An arginine on a helix of phosphomevalonate kinase from Echinostomatoidea marked the site studied here, its positive charge lying near histidines, leucines and a phenylalanine. The binder was a 74-residue minibinder that faced this surface with two helices. All structures and binding effects described here were inferred by computation, and none was observed in an experiment.

Target sequence: MLTLKTVCIVITGKRKCGKDHTVNVICSELNAKSISHVVVHLSYPIKRSYAQLHGLDLKELLSSGSYKETYRKEMVQWSEEEKKKDPHIFVREALQHFLEPIHYATDVVLVADARRPCDISFFVHLWGRHKCILTRVIASEATRKARGWIFTNGIDDAETECALDAFSEWDCIVENDSNAESYHQSILKLLQNIENHRLL

Starting binder: MMTEEEKVLQDMRELFEAFVEKQRGILRELEETDDPGKRRSLIGDMKFILKMFLKIYRYLRERLEEVRREAARQ

Predicted starting complex, target first:
């Protein structure tokens, strides 16, 4: 990125791994330390554009209810076709939407929901590798099932869920299983990594 | 010890250097590919980087003027 102090945290993980919870925990800890940040959601421009195209209710698509689930498979398919034309269209739209001029002096940009290698490579290219903390949130299948995960054809076997399975260059792995102490230690390591990058 | 003005000026210099580096990098990639989809993506990235540069530049210009007004009061 063109800001000189910004650390970019890229969050990845499968459905029901606890990505959203982990983002919230990170933001709470950053607030407690008076570290400025902005959260960027790559899914937002996808939902906004799909809602406009099909005359759908964007507020309902952004919610976690049955309305979103009705359109999820078609929306994923549509977004993947758009990414074939321009792999960076939605990441650019997300940054344009969430980053205000004041945020260019922010300490942390937190990308909540990267799913593809091209998402990661875009942020690495824009910020430089040393300013990026590539993060994978994992949970066992048993834990995900306990959280209501049900394997769904067309979603859990799609590239939006599987494209990062072979990726291994994670700076941080956050284990979000039933062991609260292990999770807490994973968060502390991530926060220490943020502080180390800010000092560099 | 740097003054606030010197810090803002340094940020502006680094912004220009980063902008030029990114744009030159994309231009080199465009010379290396004939794939129309890749070329569209690279052009999109160039436009985006220009838009972001202009927004950050305006922010730093306003910050510089603010710092200069504050210094003039002292």
């Amino acid at each position: 990125m063109l800001t000189l102090k910004t650390v970019c945290i890229v969050i990845t993980g499968k459905r029901k791994c606890g990505k959203d919870h982990t983002v919230n925990v990170i933001c709470s800890e950053l607030n407690a330390k008076s570290i400025s940040h902005v959260v960027v959601h790559l899914s937002y421009p996808i939902k906004r554009s799909y809602a406009q195209l099909h005359g759908l209710d964007l507020k309902e698509l952004l919610s976690s209810g049955s309305y979103k689930e009705t359109y999820r498979k078609e929306m994923v398919q549509w977004s993947e076709e758009e990414k074939k034309k321009d792999p960076h269209i939605f990441v650019r739209e997300a940054l344009q939407h969430f980053l205000e001029p004041i945020h260019y002096a922010t300490d942390v940009v937190l990308v909540a929901d990267a799913r593809r290698p091209c998402d990661i490579s875009f942020f690495v290219h824009l910020w430089g590798r040393h300013k990026c903390i590539l993060t994978r949130v994992i949970a066992s299948e048993a834990t995900r099932k306990a959280r209501g995960w049900i394997f769904t054809n067309g979603i859990d076997d799609a590239e939006t869920e599987c494209a990062l399975d072979a990726f291994s260059e994670w700076d941080c792995i956050v284990e979000n299983d039933s062991n609260a102490e292990s999770y807490h230690q994973s968060i502390l390591k991530l926060l220490q990594n943020i502080e180390n990058h800010r000092l560099l | 010890m740097m003054t606030e003005e010197e810090k803002v000026l340094q940020d502006m210099r680094e912004l220009f250097e980063a902008f030029v580096e990114k744009q030159r990098g994309i231009l080199r990639e465009l010379e290396e590919t004939d794939d129309p989809g890749k070329r569209r993506s690279l052009i999109g990235d160039m436009k985006f980087i220009l838009k972001m540069f202009l927004k950050i530049y305006r922010y730093l210009r306003e910050r510089l003027e603010e710092v200069r007004r504050e210094a003039a009061r002292q």

The binder's first helix met the target's N-terminal segment and His125, while its second ran from target Asp86 past Arg92 to the loop around Tyr104. Each variant was made from the best design so far, called the template, and compared with it. Mutated residues always belong to the binder, and the partners they contact belong to the target.

The variant with Glu14 to Thr and Phe48 to Lys was predicted to lose much of the template's binding strength. Glu14 had rested on target Leu4, and Phe48 had lain among Arg92, Leu95, Gln96 and Phe122. No reliable bound arrangement emerged. A positive charge in that largely oily pocket, beside an arginine, was a plausible cause, though the two mutations were not separated.

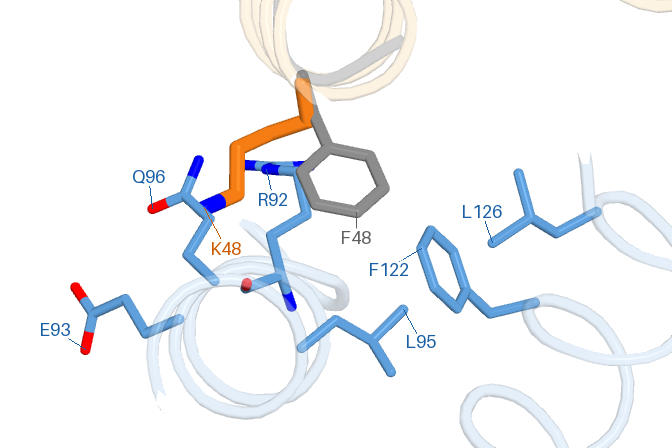
Phe48 to Lys, laid onto the earlier pose near target Arg92, Leu95, Gln96 and Phe122, with the old side chain gray, the new one orange and target residues blue. Only one of the repeated predictions is pictured each time, with dashes for its possible hydrogen bonds; the discussion ignores those that don't recur across predictions.

With Phe48 to Ser, the binder's modelled hold on the target was far weaker. Again the complex could not be placed with confidence. Serine is too small and polar to cover Leu95 and Phe122, which suggested that the interface depended on hydrophobic bulk here.

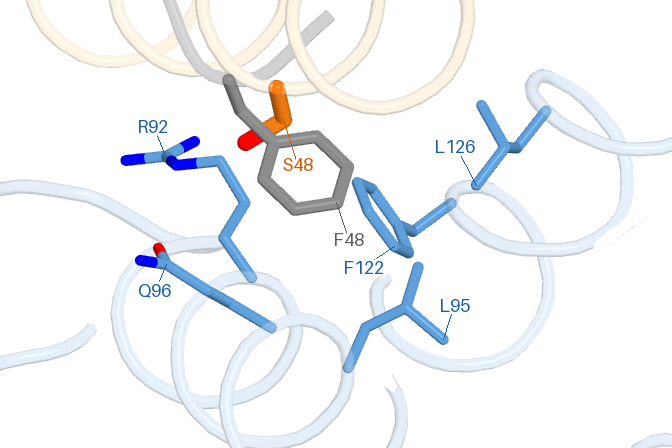
Phe48 to Ser, with target Arg92, Leu95, Gln96, Phe122 and Leu126.

After Met52 to Ala and Tyr59 to Arg, the binder showed a loss in predicted affinity. Met52 had packed against target Met1 and Tyr104, whereas alanine only grazed Leu2. Arg59 exchanged the tyrosine's packing on Pro101, Ile102 and Ala105 for a hydrogen bond to the Ile102 backbone. Both mutations gave up nonpolar contact, which the new polar bonding apparently did not repay.

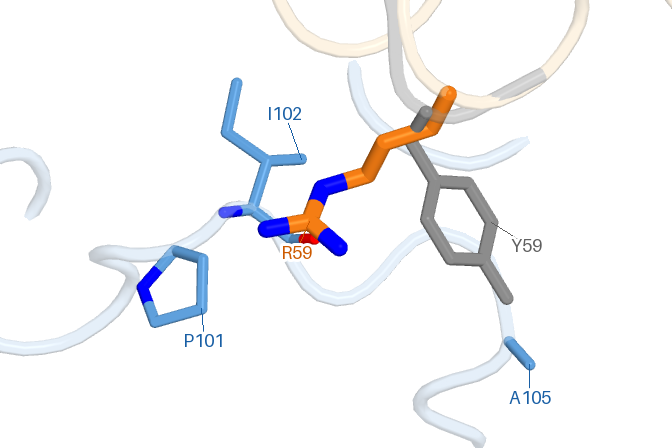
Tyr59 to Arg, with target Pro101, Ile102 and Ala105.

For Ser41 to Thr, the computed verdict was favorable. Threonine kept the serine's hydrogen bond to target Asp86 and added packing against Asp86, Pro87 and His88, probably through its extra methyl group. Elsewhere, binder Ile49 reached Met1 and binder Tyr59 reached Tyr104, while binder Leu15 left Leu2. This variant became the template.

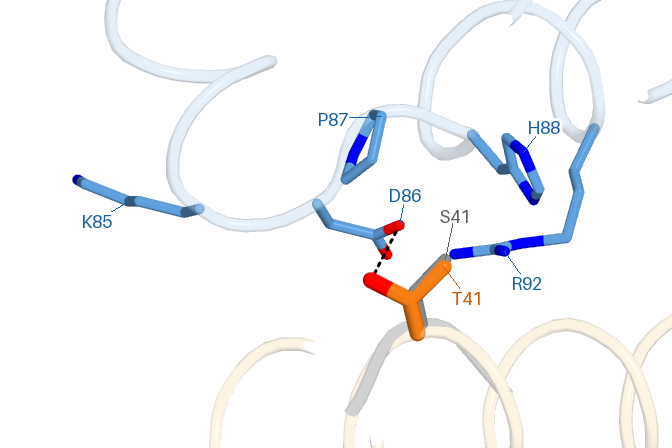
Ser41 to Thr, with target Asp86, Pro87, His88 and Arg92.

The modelled interface with Asp11 to Ala was likely about equal to the template's. Asp11, on the first helix, now lay against target Tyr104, and alanine did the same, so the carboxylate seemed dispensable. The template was kept.

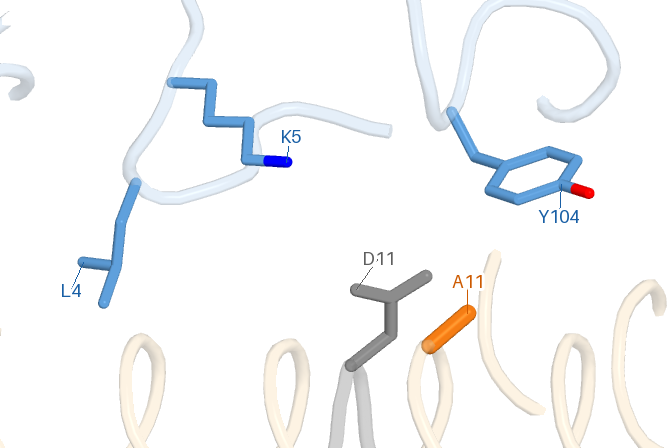
Asp11 to Ala, with target Leu4, Lys5 and Tyr104.

The interaction made by the Asp45 to Ser variant was predicted to weaken sharply. Asp45, on the second helix, had formed a salt bridge with target Arg92 and a hydrogen bond with His88. Serine is shorter and uncharged, and no dependable pose was found, pointing to the acid as an anchor.

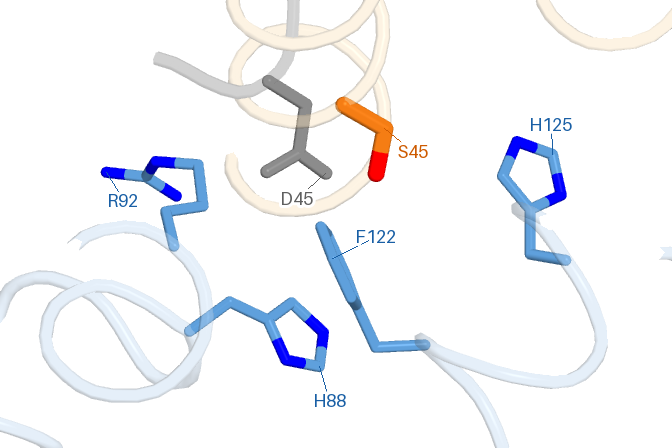
Asp45 to Ser, with target His88, Arg92, Phe122 and His125.

In the variant with Ala18 to Leu and Lys51 to Pro, the computed hold was weaker. Leu18 packed on target Met1, which alanine had only brushed. Lys51 had made slight contact with Gln96, and proline had no lasting partner. Proline lacks the backbone NH that a helix needs and may have disturbed the second helix, but neither mutation was tested alone.

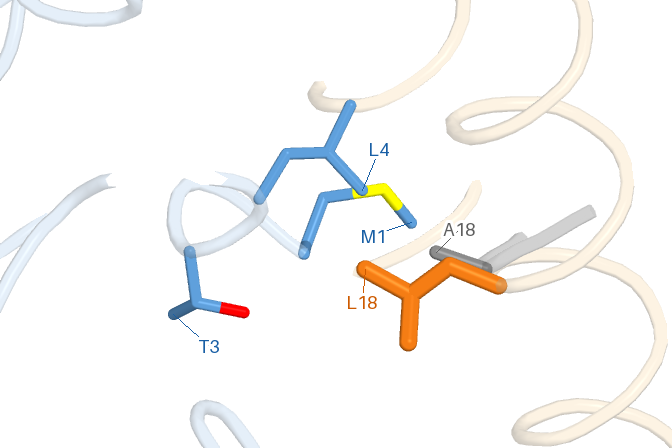
Ala18 to Leu, with target Met1, Thr3 and Leu4.

Phe48 to Tyr together with Tyr59 to Trp brought a large drop in expected affinity. The contacts of Phe48 in its pocket and of Tyr59 on target Pro101, Ile102 and Tyr104 gave way to an unresolved complex. A hydroxyl may have fitted the pocket poorly, or tryptophan may have crowded the loop.

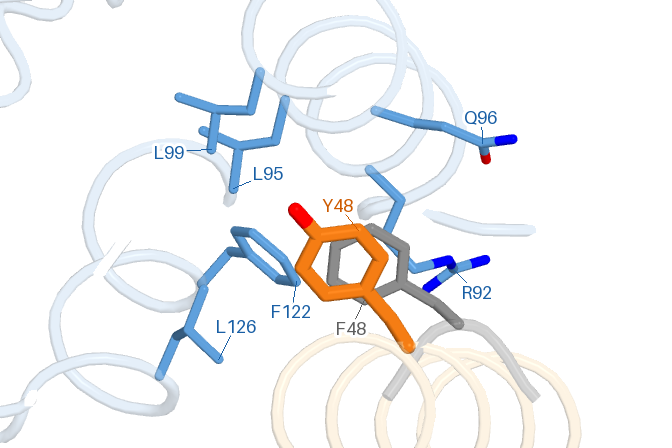
Phe48 to Tyr, with target Arg92, Leu95, Gln96, Leu99, Phe122 and Leu126.

The prediction for Ile26 to Val with Ile56 to Thr was favorable. Ile26 had only skimmed target His125, and valine made no consistent contact. Thr56 kept the isoleucine's packing on Tyr104 and added a hydrogen bond to the Met1 backbone. On the first helix, binder Glu14 gained packing on Thr3 and a salt bridge with Lys5, and binder Ala18 met Leu4. A closer fit to the target's N-terminus may have outweighed the losses, which included the bond from binder Thr41 to Asp86. Both mutations entered the template.

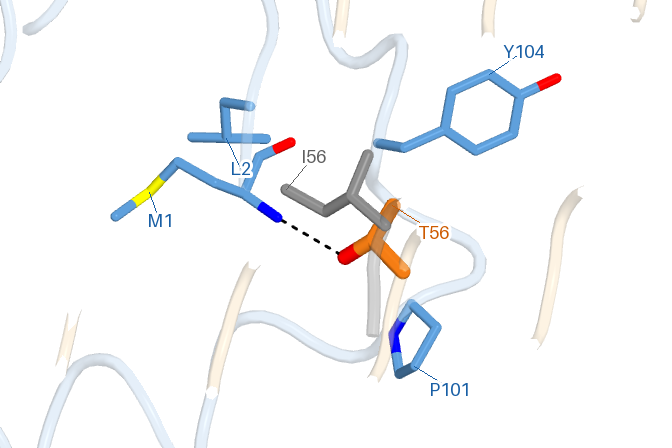
Ile56 to Thr, with target Met1, Leu2, Pro101 and Tyr104.

With Lys51 to Arg, the modelled interface was likely worse than the template's. Arginine packed on target Gln96 more fully than lysine had, but the binder shifted, parting its Asp11 from Tyr104 and its Glu14 from Thr3. The local gain seemed to come at a cost to the first helix.

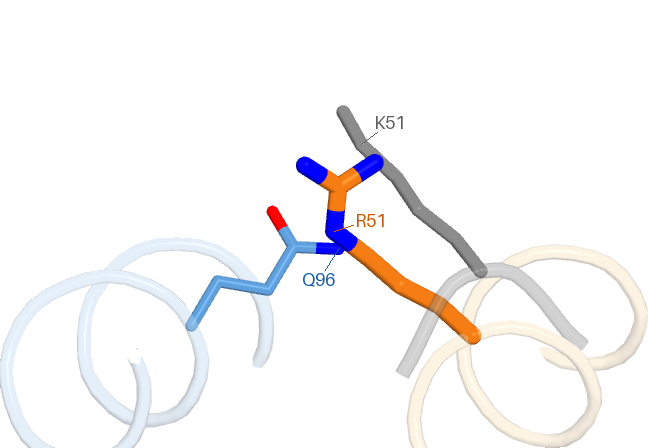
Lys51 to Arg, with target Gln96.

The variant carrying Leu15 to Ile and Lys51 to Gln lost predicted strength. Leu15 had packed on target Met1, while the β-branched isoleucine only brushed Leu4. Gln51 turned a marginal contact with Gln96 into a hydrogen bond, yet binder Asp11 and Glu14 again lost Tyr104 and Thr3. Either mutation could have been responsible.

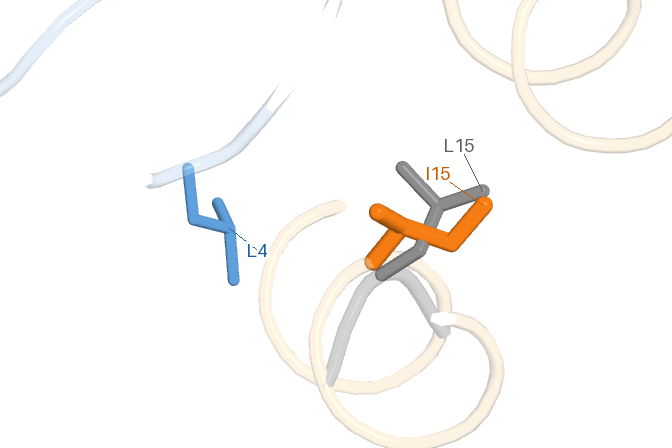
Leu15 to Ile near target Leu4, with the old binder laid onto the new pose.

When Asp45 to Ser was made in the current template, the modelled hold was far weaker. This time a pose was obtained, in which serine hydrogen-bonded to target His125 and gave up His88, Phe122 and the Arg92 salt bridge. A neutral hydrogen bond was apparently a poor substitute for the charge pair.

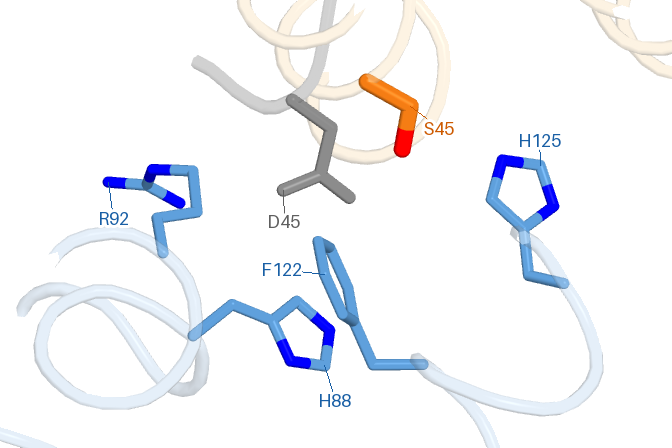
Asp45 to Ser, with target His88, Arg92, Phe122 and His125.

After Leu15 to Glu and Phe48 to Leu, predicted affinity was roughly level with the template's. Leu48 kept target Arg92 and Phe122 but lost Leu95 and Gln96. Glu15 left Met1 to pack on Thr3 and Leu4 and bond to the Leu4 backbone, and in the shifted pose binder Asp11 paired with Lys5. Leucine may have been an adequate hydrophobic filler, or gains on the first helix may have masked its cost. Neither mutation was retained.

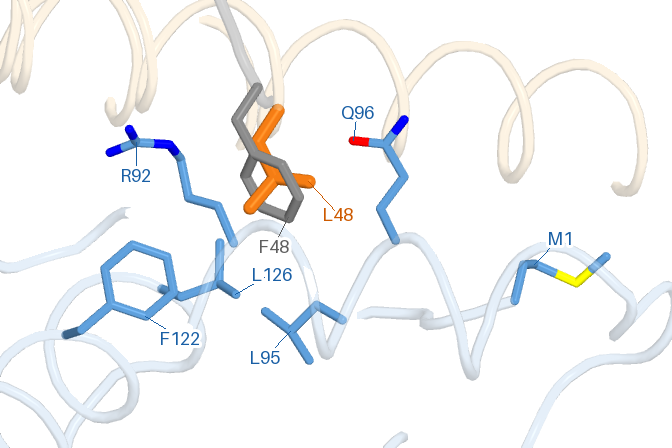
Phe48 to Leu, with target Arg92, Leu95, Gln96 and Phe122.

For Lys51 to Leu, the computed verdict was unfavorable. Leucine, like lysine, scarcely reached target Gln96, so the local contacts did not explain the result. Farther away, binder Glu14 lost Thr3, and binder Thr41 lost its backbone hydrogen bond to Arg92 while regaining its bond to Asp86.

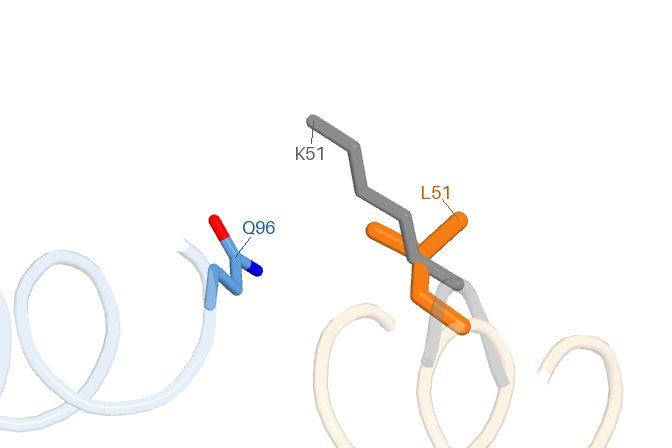
Lys51 to Leu, with target Gln96.

The predicted interface with Asp11 to Ile was about as good as the template's. Isoleucine kept the packing on target Tyr104 and gave up the hydrogen bond that aspartate made to it in this template. As with alanine, the polar group appeared to matter little. The template stood.

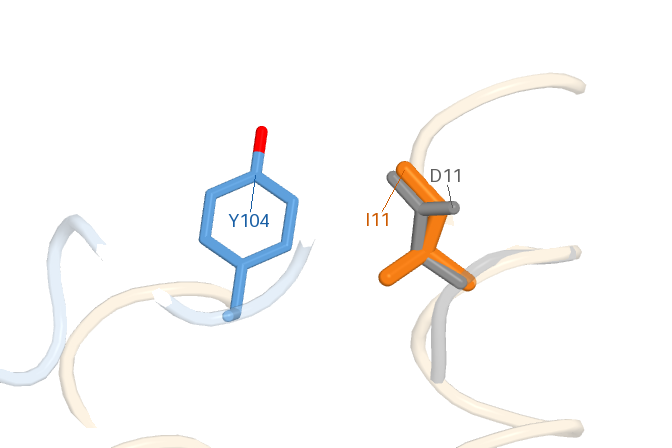
Asp11 to Ile, with target Tyr104.

The Lys55 to His variant made an interaction of lower computed strength. Lys55, on the second helix, had rested on target Pro101, whereas histidine packed on Met1 and bonded to the Glu100 backbone. The binder moved, and its Asp11 and Glu14 lost Tyr104 and Thr3. The shorter, stiffer side chain may have needed a less suitable pose to reach its partners.

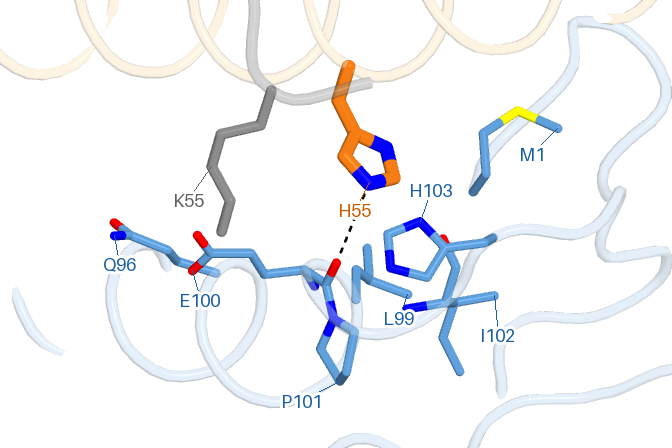
Lys55 to His, with target Met1, Glu100 and Pro101.

With Lys22 to Arg and Thr56 to Met, the binder's predicted hold was stronger. Arg22 kept the lysine's packing on target Met1 and Leu126 and its bond to the Leu126 backbone. It added bonds to the backbones of Leu2 and Thr3, as suits a guanidinium group with several donors. Met56 gave up the threonine's hydrogen bond but spread across Met1, Leu2, Leu99 and Tyr104. Binder Lys55 also gained bonds to the backbones of Gln96 and Leu99. The credit could not be divided, and both mutations joined the template.

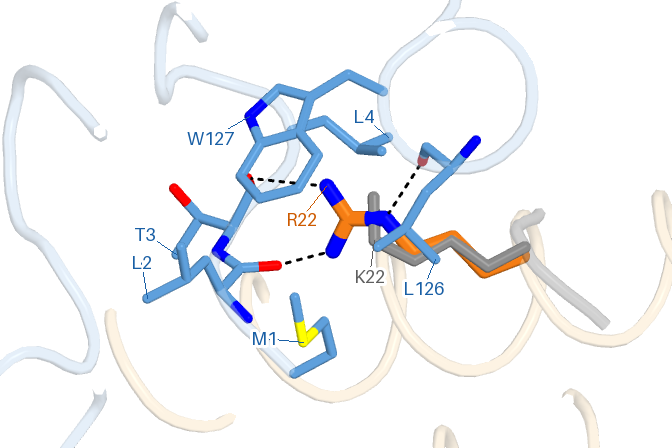
Lys22 to Arg, with target Met1, Leu2, Thr3 and Leu126.

After Leu15 to Ile and Asp45 to Glu, expected affinity fell. Ile15 reduced the leucine's packing on target Leu2 to glancing contacts. Glu45 packed on His88, Phe122 and His125 and bonded to His125, but lost the His88 hydrogen bond and the Arg92 salt bridge. The longer acid may have overshot its partners, although Ile15 could also have contributed.

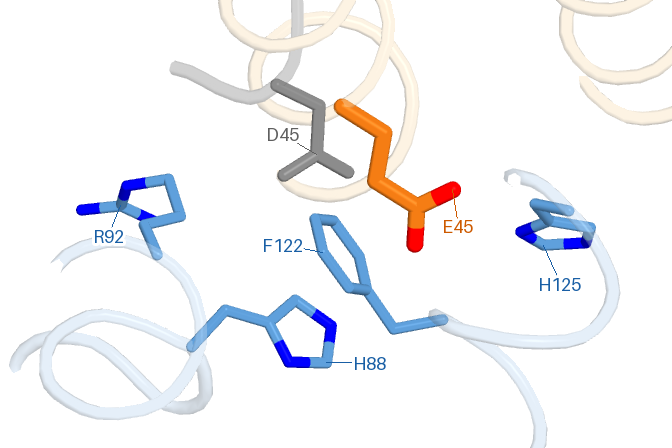
Asp45 to Glu, with target His88, Arg92, Phe122 and His125.

The best design overall differed from the start by Lys22 to Arg, Ile26 to Val, Ser41 to Thr and Ile56 to Met. It was predicted to bind far better than the starting binder, with a confidently modelled interface.

Final binder: MMTEEEKVLQDMRELFEAFVERQRGVLRELEETDDPGKRRTLIGDMKFILKMFLKMYRYLRERLEEVRREAARQ

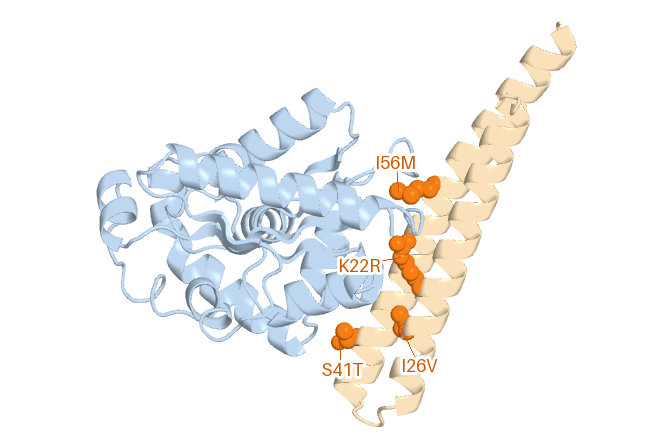
The whole final complex, with the target pale blue, the binder pale orange and the side chains that differ from the start as orange spheres.

For this target, the predictions favored two anchors on the binder's second helix. One was aspartate at 45, paired with target Arg92 and His88. The other was a large hydrophobic residue at 48, in the pocket formed by Arg92, Leu95, Gln96 and Phe122, where phenylalanine served best and leucine was tolerated alongside another mutation. Serine at either position was heavily penalized. Variants containing Glu45, Lys48 or Tyr48 also fared worse, each with a second mutation present.

Around these anchors, the models favored threonine at binder position 41, against target Pro87 and His88. They also favored the combination of Arg22, bonding to the target backbone, and Met56, covering the nonpolar patch from Met1 to Tyr104. Binder Met52 and Tyr59 extended that packing and were best kept, as were the lysines at 51 and 55, while position 11 accepted small, acidic or hydrophobic side chains. Variants with isoleucine at 15 or proline at 51 were disfavored, and a new local contact often failed to help when the first helix lost contacts with the target's N-terminal segment and Tyr104.